Researcher: The target is a Bacillota protein with a helix-turn-helix conjugative transposon-like domain. Its site is mostly helical, with aromatic and aliphatic side chains bordered by lysines and arginines.

Target sequence: MKKSKKQKCAFDLLPFHVIEAASTGDTEAIQAVLKHYEGYITVLATRKMFDEFGQVHYCVDETLRQRLEAKLITKTLGFDTKSYVRKSNQ

Starting minibinder: MSEEQREEARELMEYHLEQARIGMALYIGKVRRTMSPEEVREKIERGRNLMEQAAQLLEELFEEAEEAEEEEEEEEENQ

Modeller: All the structures and outcomes here are computed, and none is measured.

Researcher: The first step gives the binder leucine in place of Ala9, on helix 1, and tyrosine in place of Arg46, on helix 2. What happens?

Modeller: It ranks far worse than the start. Ala9 only grazed target Tyr40, Val43 and Leu44, while Arg46 formed a salt bridge with target Glu20. The mutant has no reliable placement, so crowding and a lost charge pair are only possible causes.

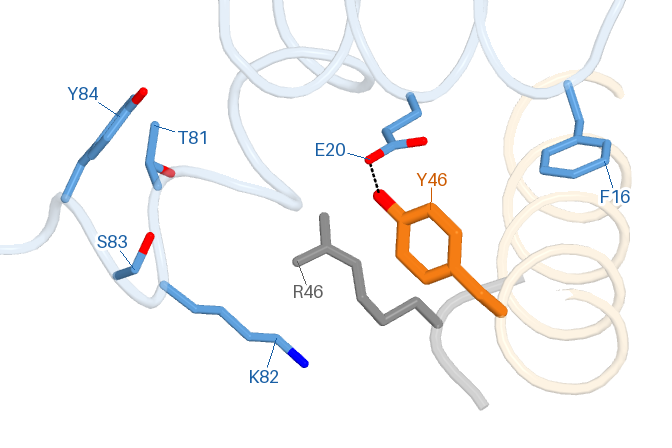
Tyrosine (orange) in place of Arg46 (gray), with target residues including Glu20 and Thr81 in blue. Only one of the repeated predictions is pictured each time, with dashes for its possible hydrogen bonds; the text goes by what most predictions agree on, which may be fewer bonds.

Researcher: And tyrosine in place of Leu57, on helix 2?

Modeller: That scores far below the start, with no dependable pose. Leucine lay against target Leu72, Lys75 and Phe79, where a larger, polar-tipped ring may not fit.

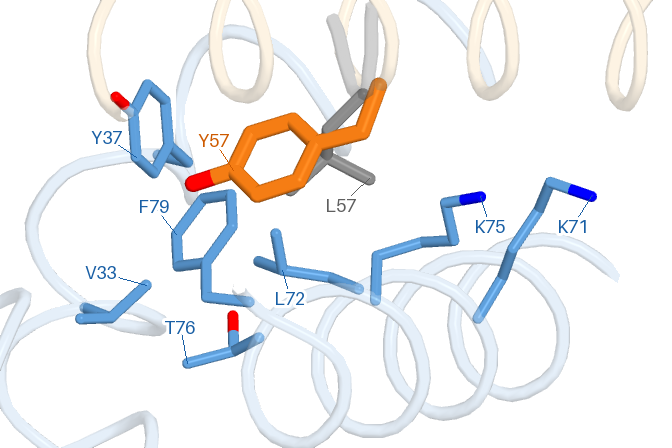
Tyrosine in place of Leu57, with target Leu72, Lys75 and Phe79.

Researcher: Valine in place of Leu58 and aspartate in place of Glu64, on the same helix?

Modeller: The modelled interaction gets far weaker, and its geometry is uncertain. Leu58 touched target Tyr37 and Tyr40, and Glu64 paired with target Arg67 and Lys71. Aspartate may be too short for those salt bridges, but neither mutation is isolated.

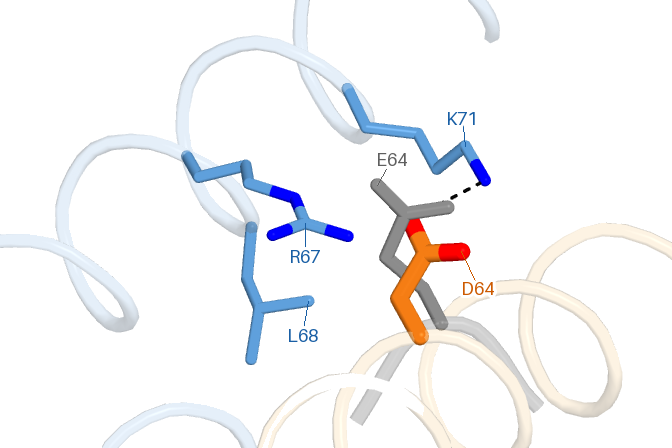
Aspartate in place of Glu64, with target Arg67, Leu68 and Lys71.

Researcher: What about isoleucine in place of Met13, on helix 1?

Modeller: It is predicted to impair binding greatly, leaving no trustworthy pose. Flexible methionine rested on target Tyr40, a fit that branched isoleucine perhaps cannot copy.

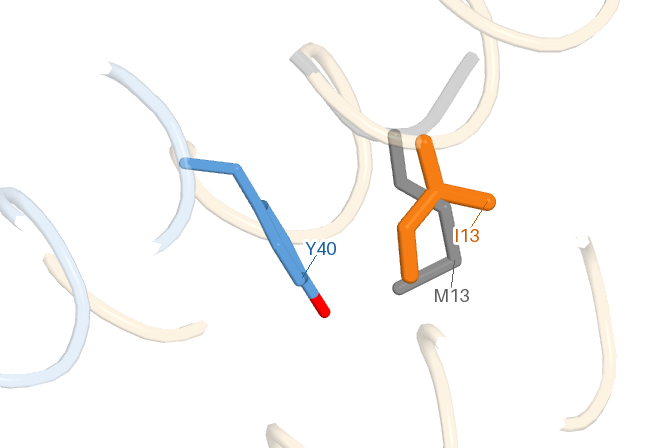
Isoleucine in place of Met13, with target Tyr40.

Researcher: Valine in place of Ala9 and glutamine in place of Tyr27, both on helix 1?

Modeller: This ranks far worse, so the start remains the current lead. Tyr27 met target Phe16 and His17. Losing its ring or crowding position 9 could be responsible, but the new contacts are too uncertain to say.

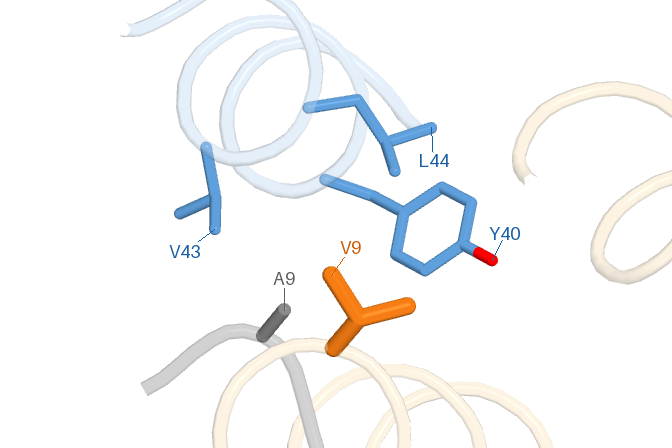
Valine in place of Ala9, with target Tyr40, Val43 and Leu44.

Researcher: Valine in place of Gln5, early in helix 1, and isoleucine in place of Glu69, late in helix 2?

Modeller: The pair scores above the start and becomes the current lead. Gln5 hydrogen-bonded to the backbone of target Val43 and Thr46, and valine packs against those residues instead. Glu69 hardly reached target Arg47, whereas isoleucine contacts both it and target Leu64. Either gain in nonpolar packing could help.

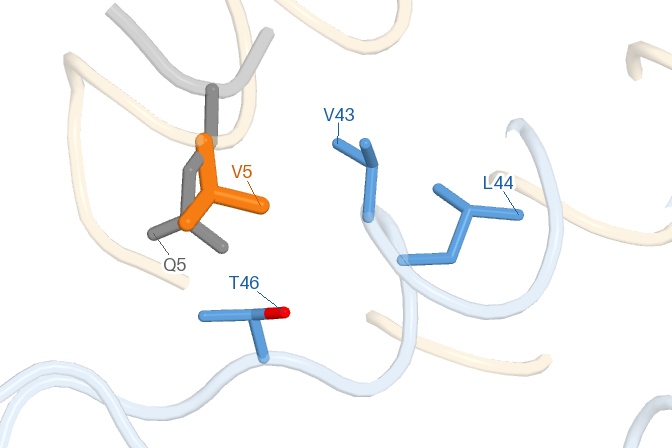
Valine in place of Gln5, with target Val43, Leu44 and Thr46.

Researcher: Alanine in place of Phe62, on helix 2?

Modeller: It ranks about level with the current lead and is not kept. Alanine still touches target Leu44, so the ring seems dispensable in this design.

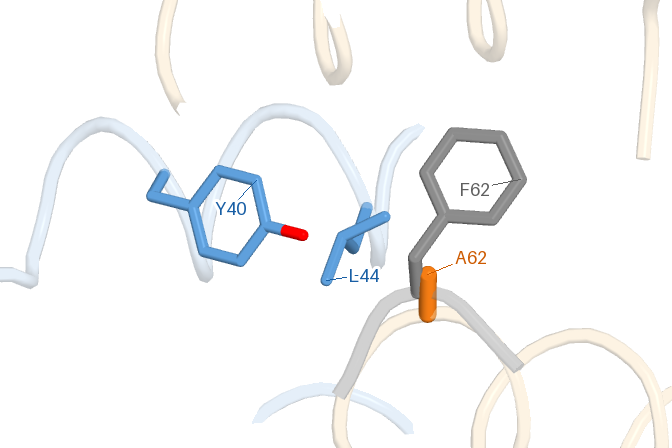
Alanine in place of Phe62, with target Tyr40 and Leu44.

Researcher: Aspartate in place of Glu8, on helix 1?

Modeller: Predicted binding hardly changes, and Glu8 stays. The shorter side chain nearly loses contact with target Val43, suggesting that contact matters little.

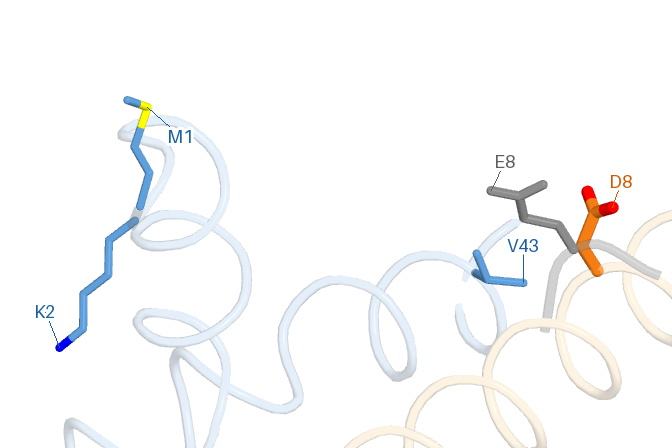
Aspartate in place of Glu8, with target Met1, Lys2 and Val43.

Researcher: How does lysine in place of Glu60 fare, on helix 2?

Modeller: It scores far below the current lead and cannot be placed confidently. Glutamate formed a salt bridge with target Lys75, so reversing the charge probably turns attraction into repulsion.

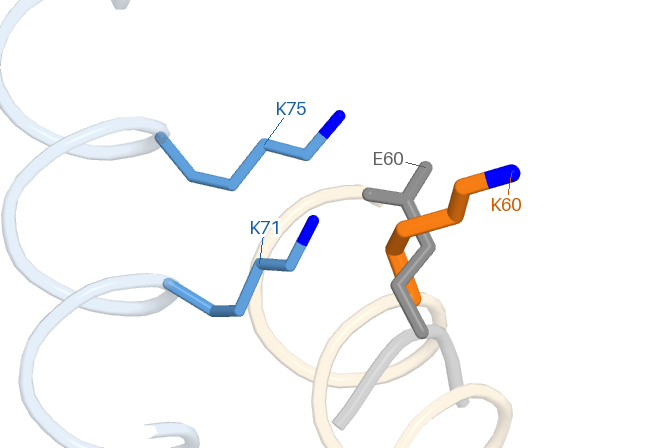
Lysine in place of Glu60, with target Lys71 and Lys75.

Researcher: Phenylalanine in place of Leu50, earlier on that helix?

Modeller: The ranking is much the same, so leucine stays. Leucine touched target Phe16 and Thr81, while the ring reaches target Phe16, Ile19 and Phe79. This hydrophobic patch apparently accepts either.

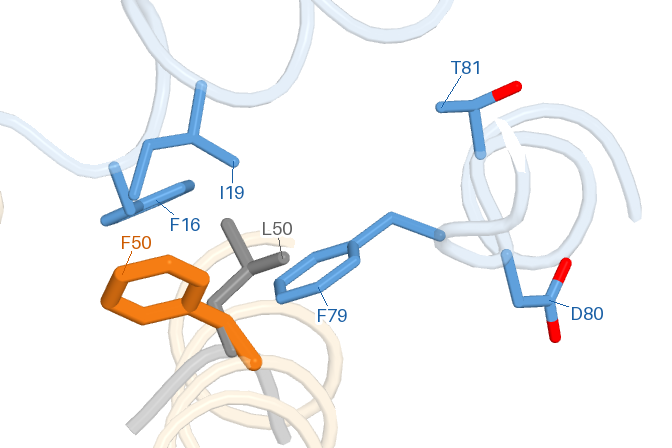
Phenylalanine in place of Leu50, with target Phe16, Ile19 and Phe79.

Researcher: Tyrosine in place of Gln19, on helix 1?

Modeller: The modelled interaction gets weaker. Glutamine lay against target Leu13. Tyrosine instead contacts target Asp12 and His36, hydrogen-bonding to the aspartate's backbone. These contacts do not explain the decline.

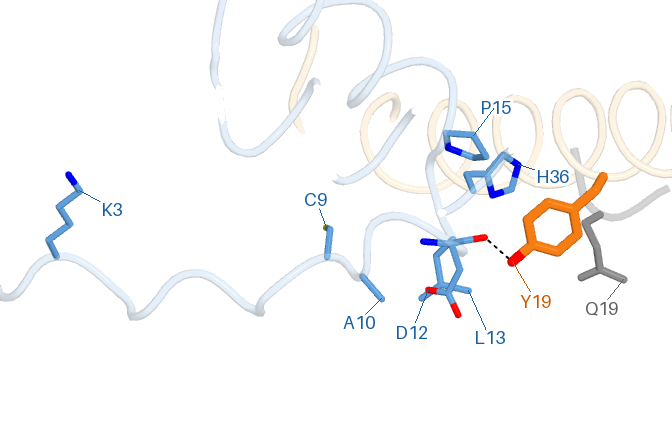
Tyrosine in place of Gln19, with target Asp12, Leu13 and His36.

Researcher: Glutamine back in place of Val5, with alanine in place of Gly47 on helix 2?

Modeller: That ranks worse. Glutamine hydrogen-bonds to the backbone of target Val43, Leu44 and Thr46, and alanine meets target Phe16, which glycine scarcely reached. Losing valine's packing may outweigh these gains, though alanine could also be the cause.

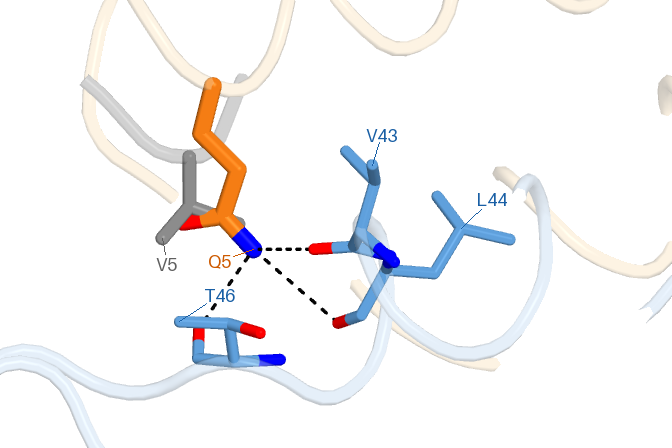
Glutamine in place of Val5, with target Val43, Leu44 and Thr46.

Researcher: Isoleucine in place of Ala54, on helix 2?

Modeller: This mutation is predicted to improve binding and joins the current lead. Alanine only brushed target Tyr37 and Phe79. Isoleucine packs against that phenylalanine, as binder Leu50 now does, so it probably fills a hydrophobic gap.

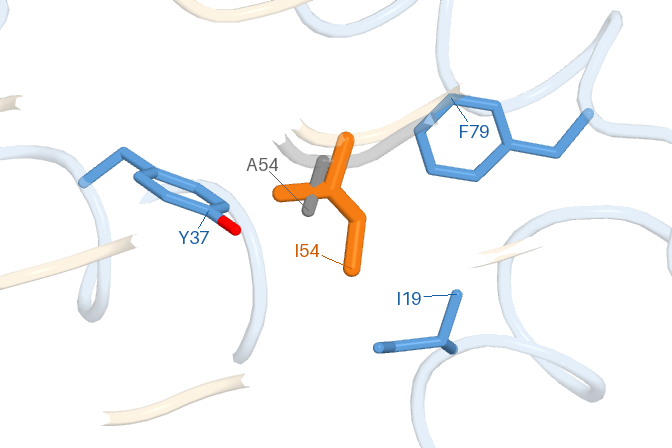
Isoleucine in place of Ala54, with target Ile19, Tyr37 and Phe79.

Researcher: Arginine in place of nearby Glu52?

Modeller: It scores about the same and is dropped. Neither side chain keeps steady contact with the target, which probably explains why this charge reversal is tolerated.

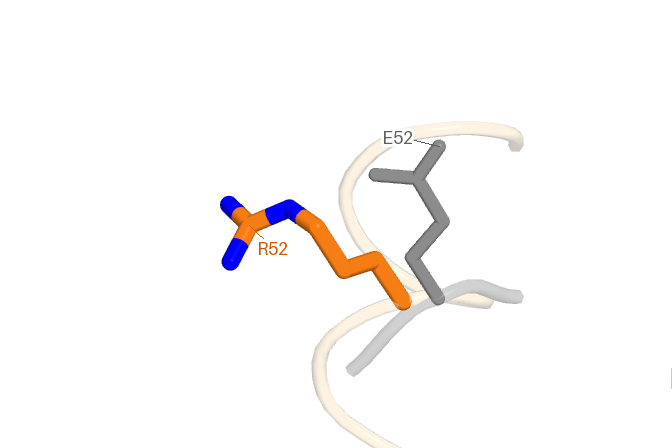
Arginine in place of Glu52, with no target residue near enough to draw.

Researcher: Asparagine in place of Glu8 and methionine in place of Ala9?

Modeller: Together they rank far worse. Methionine touches target Leu44, as alanine did, but asparagine leaves target Val43, and binder Val5 loses target Val43 and Thr46. Bulk at position 9 may pry this end of helix 1 away, though that position never changes alone.

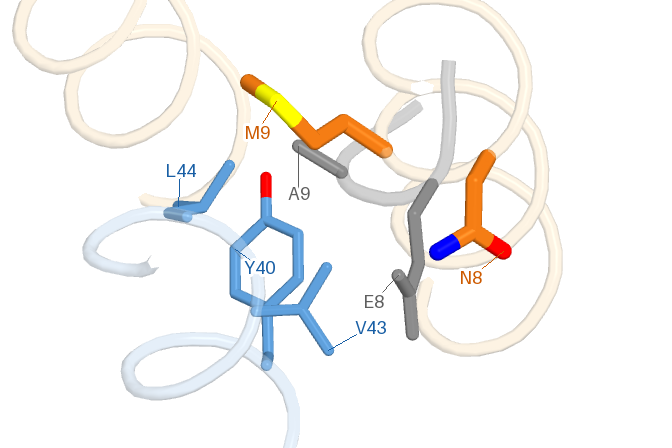
Asparagine in place of Glu8 and methionine in place of Ala9, with target Tyr40, Val43 and Leu44.

Researcher: Valine in place of Phe62 and glutamine in place of Ile69?

Modeller: The step scores below the current lead. Valine keeps contact with target Leu44, but glutamine loses target Leu64 and barely reaches target Arg47. Lost isoleucine packing is a plausible cause, though the missing ring may contribute.

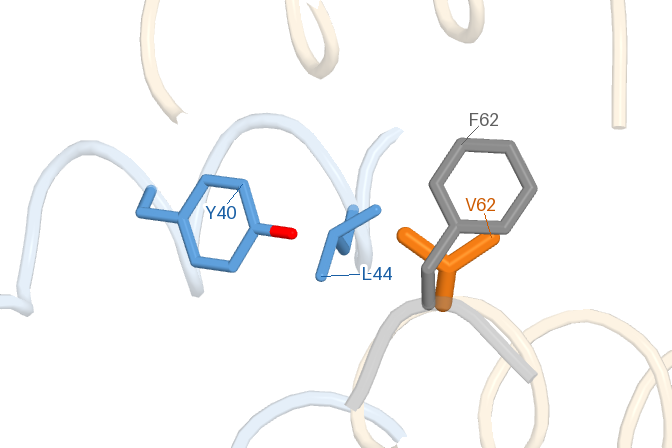
Valine in place of Phe62, with target Tyr40 and Leu44.

Researcher: Alanine in place of Ile54 and glutamate in place of Ile69, as at the start?

Modeller: The modelled interaction gets far weaker. Alanine only skims target Phe79, while glutamate skims target Arg47 and misses target Leu64. That is consistent with both isoleucines supplying useful packing.

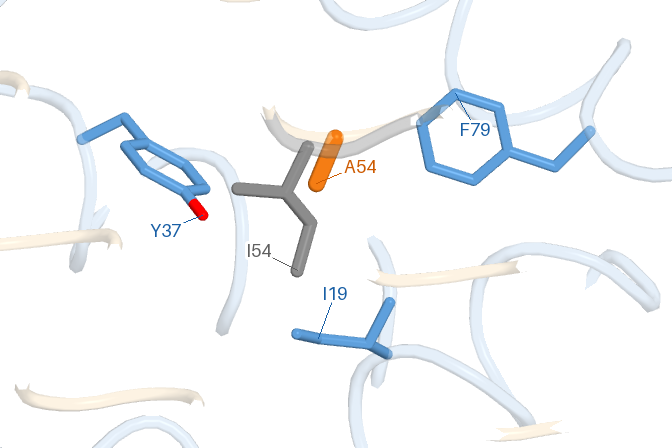
Alanine in place of Ile54, with target Ile19, Tyr37 and Phe79.

Researcher: Valine in place of Leu58, now with alanine in place of Glu72, late in helix 2?

Modeller: This ranks better, and both mutations are kept. Valine preserves leucine's contacts with target Tyr37 and Tyr40, including a hydrogen bond from its backbone to the latter. Glu72 paired with target Arg47 but sat near target Asp61. Alanine may relieve that repulsion, while binder Glu76 takes over the salt bridge. Neither mutation earns sole credit, but valine's earlier setback now points more toward its partner, binder Asp64.

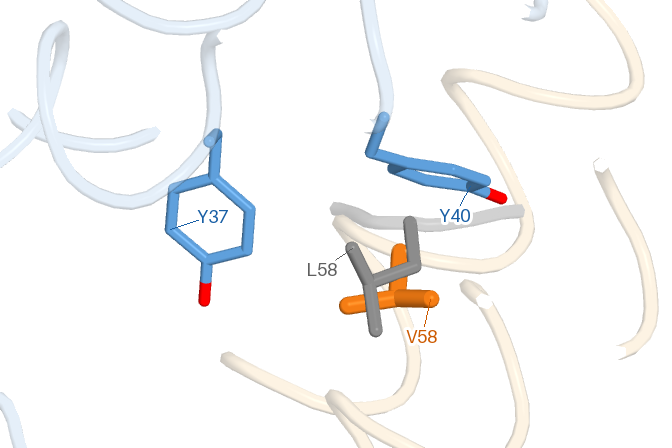
Valine in place of Leu58, with target Tyr37 and Tyr40.

Researcher: And alanine in place of Phe62, on this current lead?

Modeller: Here it is predicted to impair binding, so Phe62 stays. The ring rested on target Leu44, but alanine now scarcely reaches it. The same mutation was neutral earlier, so its effect seems to depend on the surrounding sequence.

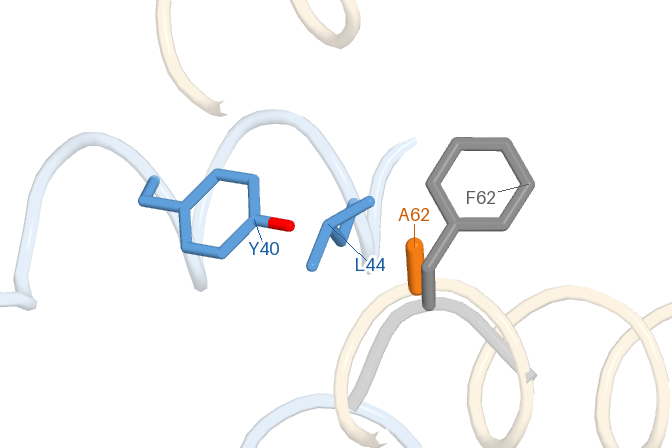
Alanine in place of Phe62, with target Tyr40 and Leu44.

Researcher: Which design is best overall?

Modeller: The one carrying Val5, Ile54, Val58, Ile69 and Ala72. It ranks far better than the start, and its interface is confidently predicted.

Final sequence: MSEEVREEARELMEYHLEQARIGMALYIGKVRRTMSPEEVREKIERGRNLMEQIAQLVEELFEEAEEAIEEAEEEEENQ

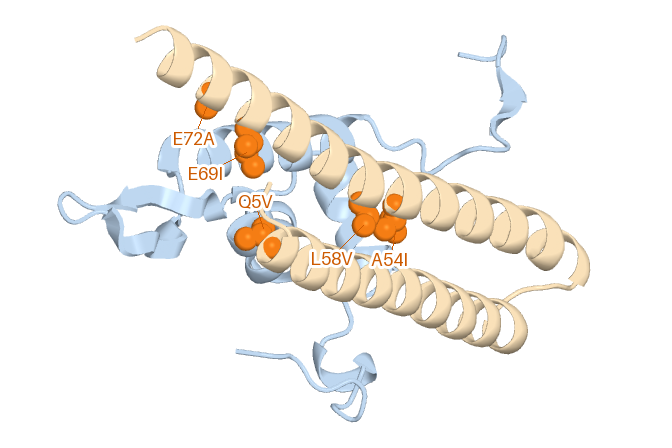
The final complex, with the target pale blue, the binder pale orange and changed side chains as orange spheres.

Researcher: What does this target want from a binder?

Modeller: The predictions favor a hydrophobic stripe along helix 2. Binder Leu50, Ile54 and Leu57 gather around target Phe79, with Ile54 the clearest individual gain. Binder Val58 and Leu61 meet target Tyr40, as does Met13 from helix 1, and binder Phe62 covers target Leu44. Branched nonpolar residues at binder positions 5 and 69 also look favorable, though that evidence comes from paired mutations. Beside the stripe, glutamates at binder positions 60 and 64 suit target Arg67, Lys71 and Lys75.

In the binder, the predictions disfavor lysine at 60, tyrosine at 19 or 57 and isoleucine at 13. Less certainly, they argue against shortening Glu64, placing an acid near target Asp61, or putting anything larger than alanine at binder position 9.